# Mutating a nanobody against a tick lipid-recognition protein

A tryptophan lay on a strand of the target, an MD-2-related lipid-recognition domain-containing protein from Rhipicephalinae ticks. Around its broad ring, the site mixed tyrosines, aliphatic and small polar side chains, and loops carrying acidic residues.

Target sequence: MTGEQDPTVQVTNVTIRNAKLGEKMTIDTAFKITEPLDADPVLYVSFARPDGTELQCPDYISHCELKLCEGTKIDELQLSREWHNKCPILAGDYTTHVSVRLLDMKSSEEFIGNGSVVVTFNIGNGGEIVDWVYFTVYVEE

Starting nanobody (VHH): QLQLVESGGGLVQAGGSMRLSCAASRNVASFTVGWHRQAPGKQRELVAKIWAELTKYADSVKGRFTISRDNTKNTVYLQMNSLKVEDTAVYYCAARRQHTRVEYWGQGTQVTVSS

Modelled complex:
Amino acid sequence: MTGEQDPTVQVTNVTIRNAKLGEKMTIDTAFKITEPLDADPVLYVSFARPDGTELQCPDYISHCELKLCEGTKIDELQLSREWHNKCPILAGDYTTHVSVRLLDMKSSEEFIGNGSVVVTFNIGNGGEIVDWVYFTVYVEE
Amino acid sequence: QLQLVESGGGLVQAGGSMRLSCAASRNVASFTVGWHRQAPGKQRELVAKIWAELTKYADSVKGRFTISRDNTKNTVYLQMNSLKVEDTAVYYCAARRQHTRVEYWGQGTQVTVSS
């Protein structure tokens, strides 16, 4: 599920709750950082159908770009609790929390609705690709 | 269905510069797009790749090559500076979505660096 050979960030577990239309879905990620992140690291969240159809960024998750350090938005502060929203993010084991409000709308080519969606996390540091991971979520009606 | 067409290759003297272009038949903003090269007798290797605003480079080209893109033209570029004879290869553009194993490849463009 990762895209890099020797990733600086290694996802070890993903837990998804409330994957249902009209609800606030949560994604909890356990990960290991093997080298410090100190160059304005960013988490990019993207959504697609299993067939590759890309979906719009749903529900105000900071436009699906979340600063890992020094972020000022509520979801960035929640995401970065375990390293206190400060760089460097030292090597170690961490958990993080991402919330996505799912609209009560049927699936379309541009919209998360019911059914399968592929969620991708891309991590950048200093403008460089660090790692990415993807997983499939089934959204209930 | 995605088609990729490379251009800009040719002959250049060592120390010179060259810019390769990879024109895509449709929008590739969500793809990882990269340049690979294959020198005679060697395995194909990644040179550079770009996803969104993020990049990655092979150690052998870091500081000399720059990958960039213009989404309004569906085109990805490789600016190659301080060229060395060792950079001689056929350069290929490739694209894929991150959650699939399907890769699309161009036909390649020859870059020859003379001493």

Numbering is sequential along each chain and follows no antibody scheme. All structures and binding effects here were computed, and would need confirming by experiment.

In the starting model, the nanobody's CDR2 lay against target Y44 and I129, CDR3 reached W132 and Y134, and CDR1 touched E54. Each variant was compared with its parent, the best design up to that point.

## L54->Q

The CDR2 mutation L54->Q gave a large predicted loss. The leucine had nestled against target Y44, G124, G127 and I129, whereas the variant could not be placed reliably. That surface is largely nonpolar, so a glutamine amide may have found too little to compensate for shedding its water.

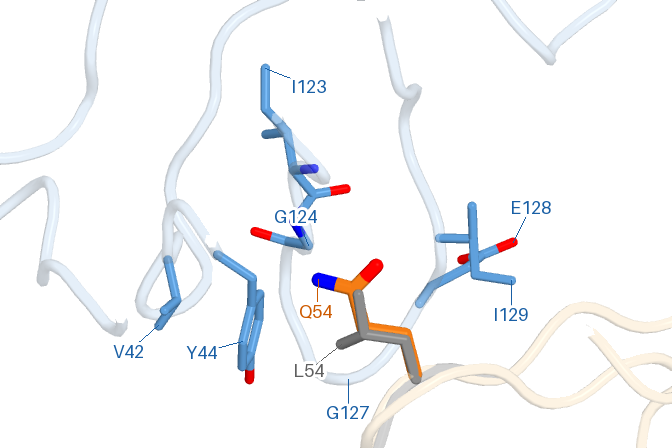
L54->Q laid onto the parent's pose near target Y44, G124, G127 and I129, with the old side chain gray, the new one orange and target residues blue. Dashes in these pictures mark polar contacts in a single prediction; the text follows the consensus of the predictions, so the two can differ.

## S30->T

In CDR1, S30->T ranked level with the parent and was not kept. Serine had touched target E54 and hydrogen-bonded to it, while threonine retained only the touch. That bond therefore seemed to contribute little, as is common where water competes.

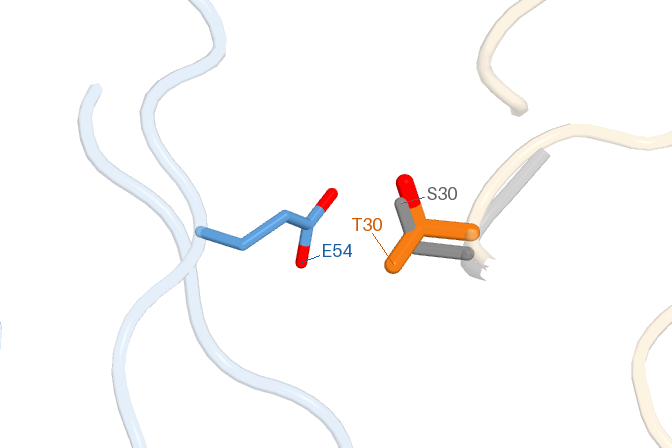
S30->T beside target E54.

## L54->I

The L54->I variant scored below the parent. No dependable arrangement replaced leucine's fit against target Y44, I129 and the nearby glycines. Isoleucine is just as large and nonpolar but branches closer to the backbone, which suggests that shape mattered here as well as greasiness.

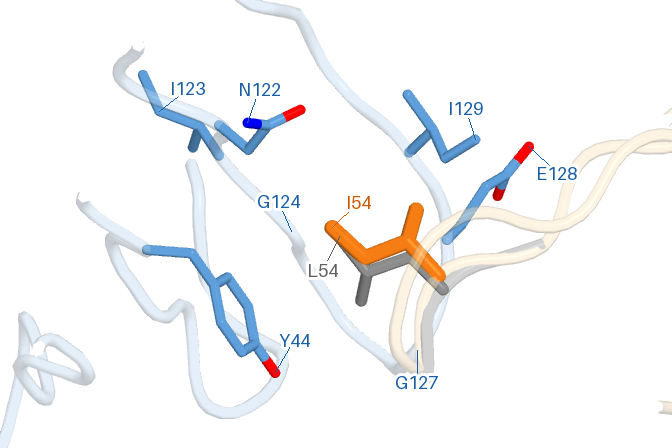
L54->I laid onto the parent's pose, with target Y44, G124, G127 and I129.

## L54->Y

L54->Y was predicted to be damaging. The nanobody took a different pose, in which tyrosine met target P50 and V118 and hydrogen-bonded to T136, away from leucine's partners. The ring may have been too bulky for the original spot. Leucine stayed.

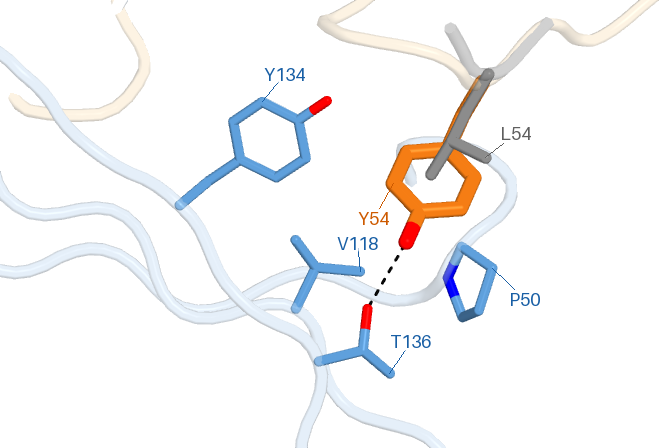
L54->Y with the parent laid onto the new pose, near target P50, V118, Y134 and T136.

## Q98->S

In CDR3, Q98->S ranked far worse than the parent. Glutamine had hydrogen-bonded to target N122 and rested against W132, with which it also shared a backbone hydrogen bond. The variant's placement was uncertain. Serine is polar too, but was probably too short to span those partners.

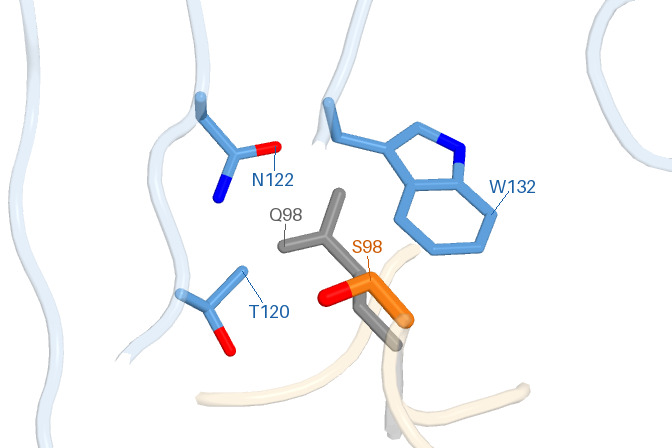
Q98->S with target T120, N122 and W132.

## R97->T

R97->T was predicted to be tolerated, without enough benefit to be kept. This CDR3 arginine had only grazed target G52, and threonine merely brushed target E54, while binder H99 gained a contact with target A48. Trading one marginal contact for another apparently mattered little.

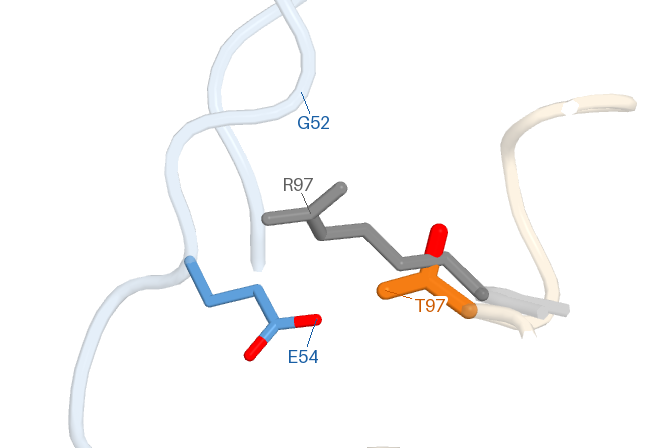
R97->T near target G52 and E54.

## Q98->Y

A large predicted loss followed Q98->Y. Glutamine's contacts with target N122 and W132 gave way to an ill-defined complex. Although tyrosine can stack with tryptophan, its rigid ring probably could not fit here while reproducing the amide's hydrogen bonding.

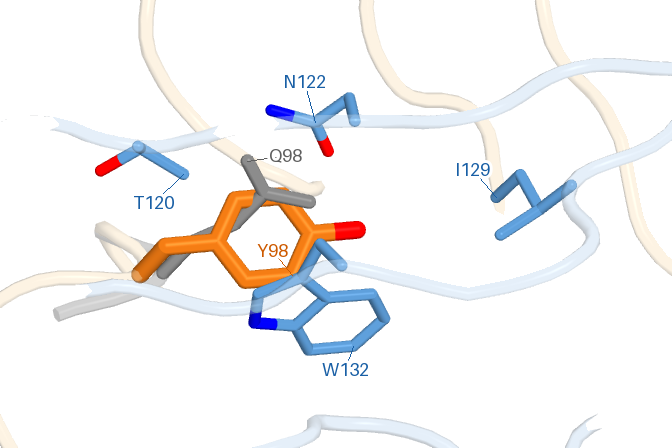
Q98->Y laid onto the parent's pose, with target T120, N122, I129 and W132.

## Q98->P

Q98->P was predicted to destabilize the complex severely, and no trustworthy pose emerged. Proline offers no side-chain partner for target N122, and it constrains the backbone and lacks an NH, which could have disturbed the bond to target W132. Together, the substitutions pointed to a need for glutamine's combination of reach, flexibility and polarity.

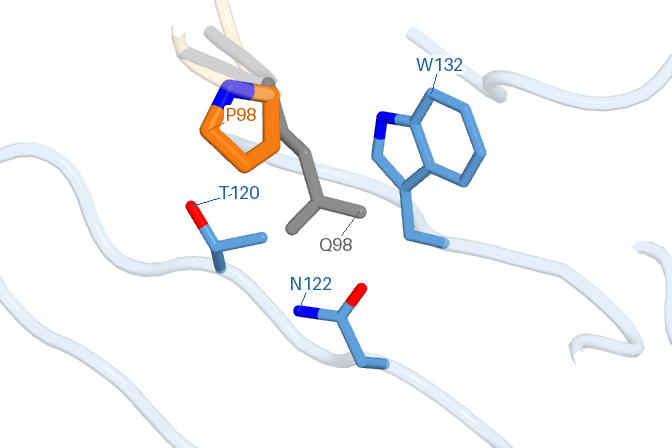
Q98->P laid onto the parent's pose, with target T120, N122 and W132.

## W51->Y

The CDR2 variant W51->Y scored about the same as the parent. Tyrosine lay against target Y44 and N122 as tryptophan had, so either aromatic ring seemed adequate. Binder A52 also gained contact with target Y44, and binder R97 a salt bridge to target E54, without evident benefit. Tryptophan was retained.

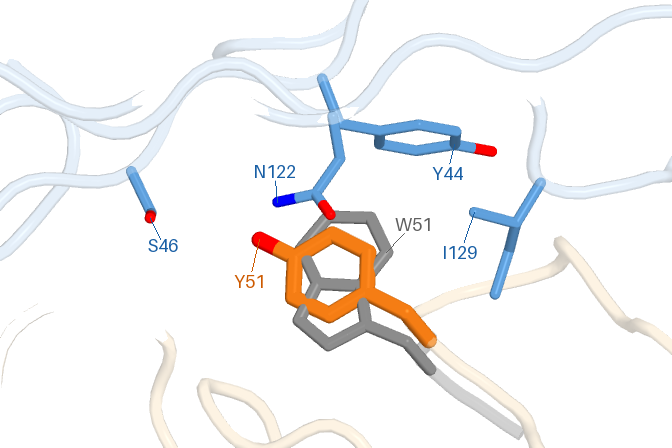
W51->Y with target Y44, S46, N122 and I129.

## S30->N

S30->N left the ranking essentially unchanged, so serine remained. Asparagine preserved both the contact and the hydrogen bond with target E54. This position appeared to accept several small polar side chains, with or without that bond.

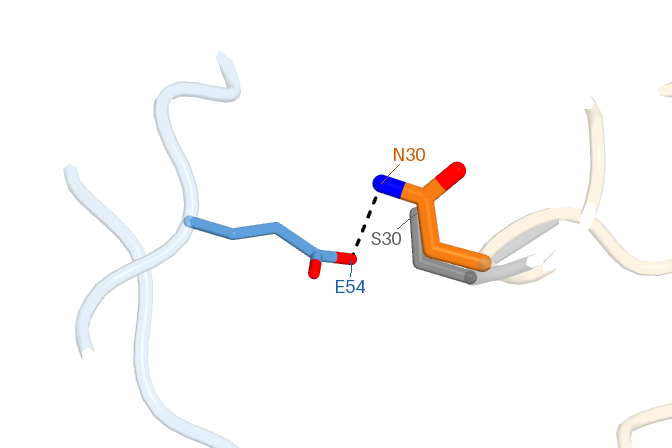
S30->N beside target E54.

## R101->G

R101->G, in CDR3, brought a predicted gain and became the new parent. Neither residue made lasting contact with the target, so direct contacts did not explain the result. Elsewhere, binder R97 gained a salt bridge to target E54, but that bridge had also appeared with W51->Y to no advantage. Glycine may have let the loop settle more comfortably.

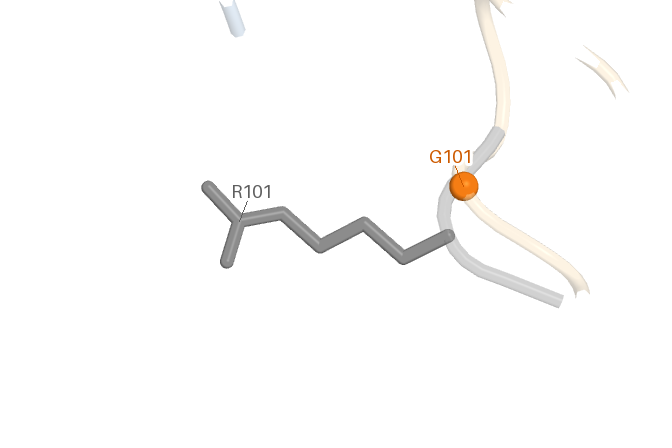
R101->G, with no target residue close enough to be drawn.

## K49->Q

The K49->Q variant scored far below its parent. This CDR2 lysine had formed a salt bridge with target E4 and leaned on I129, and with glutamine no convincing binding mode was found. The likeliest cause was the loss of positive charge, although the shorter nonpolar stem could also have counted.

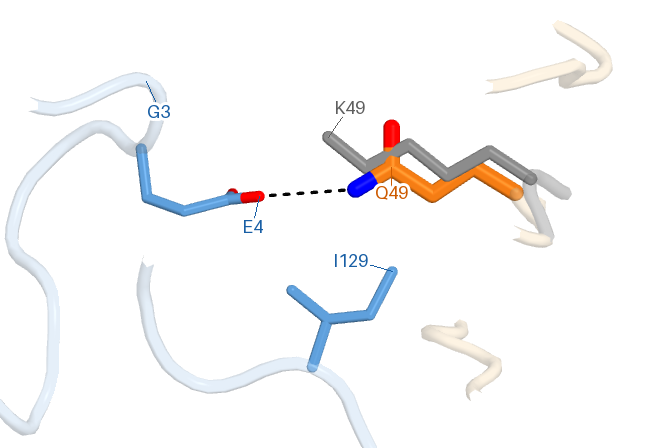
K49->Q near target G3, E4 and I129.

## R96->L

R96->L was predicted to be advantageous and was carried forward alongside R101->G. The CDR3 arginine had lacked a consistent partner, whereas leucine lay against target W132. Covering that ring with a nonpolar side chain plausibly supplied the gain.

Neighbouring contacts shifted too. Binder Q98 gained contact with target T120, and binder H99 hydrogen-bonded to T120 while leaving target Y134. The salt bridge from binder R97 to target E54 disappeared, another sign that it was dispensable.

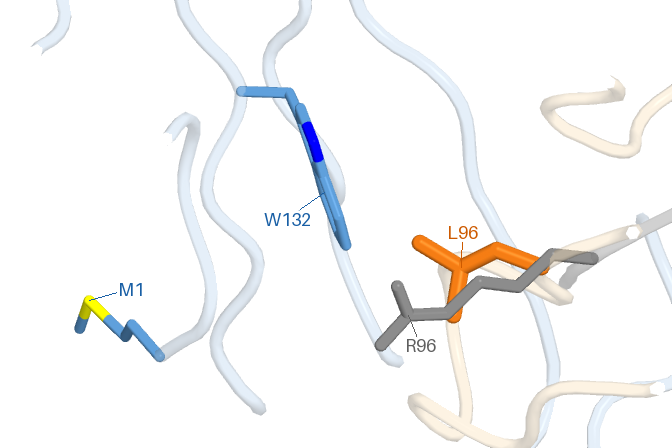
R96->L with target M1 and W132.

## T55->V

In CDR2, T55->V was neutral in the predictions and was not adopted. Both residues made backbone-to-backbone hydrogen bonds with target G127 and I129. Such pairing does not use threonine's hydroxyl, which probably explains why the similarly branched valine served equally well.

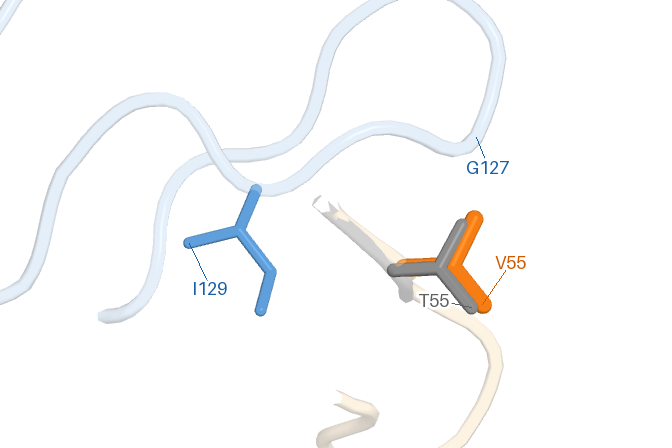
T55->V alongside target G127 and I129.

## R97->N

With R97->N, the nanobody ranked better, and the mutation was kept. In the parent, arginine had rested against target G52, whereas asparagine hydrogen-bonded to that glycine's backbone. Binder H99 gained a hydrogen bond to target E54 and lost contact with target V118, while binder S30 lost its bond to E54.

The short amide may have suited this target loop in a way threonine had not, though R97->T was tried on an earlier parent and the comparison was imperfect.

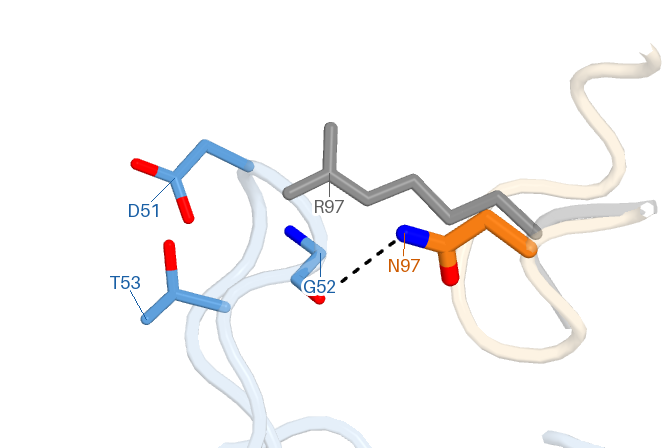
R97->N near target D51, G52 and T53.

## R96->L, R97->N and R101->G together

The best design combined these CDR3 mutations. It ranked far better than the start, and its interface was predicted with confidence.

Final sequence: QLQLVESGGGLVQAGGSMRLSCAASRNVASFTVGWHRQAPGKQRELVAKIWAELTKYADSVKGRFTISRDNTKNTVYLQMNSLKVEDTAVYYCAALNQHTGVEYWGQGTQVTVSS

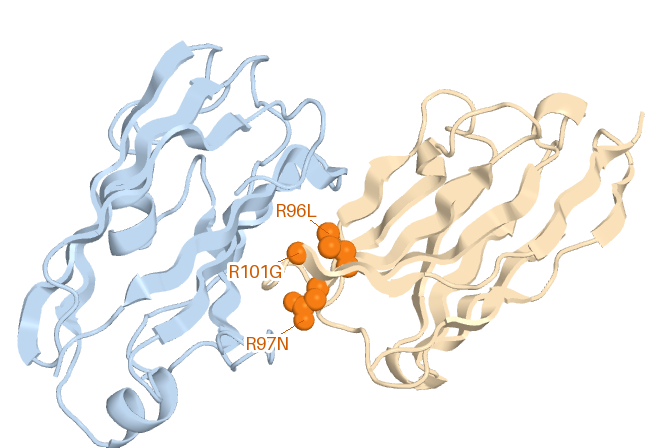
The whole final complex, with the target pale blue, the binder pale orange and the changes R96->L, R97->N and R101->G as orange spheres.

## What the predictions favored

Binder K49, L54 and Q98 appeared to carry the interface. The predictions favored a positive side chain at 49 facing target E4, leucine's nonpolar shape at 54 against target Y44 and I129, and glutamine at 98 reaching target N122 and W132.

Around them, CDR3 did best with a nonpolar leucine at 96 on target W132, a short amide at 97 bonding to the backbone of target G52, and glycine at 101. There was more latitude elsewhere: small polar residues at binder position 30, tryptophan or tyrosine at 51, and threonine or valine at 55 with the backbone pairing intact.

The changes to avoid, on these predictions, were removing the charge at 49, putting a polar, differently branched or aromatic residue at 54, and making 98 shorter, bulkier or more rigid.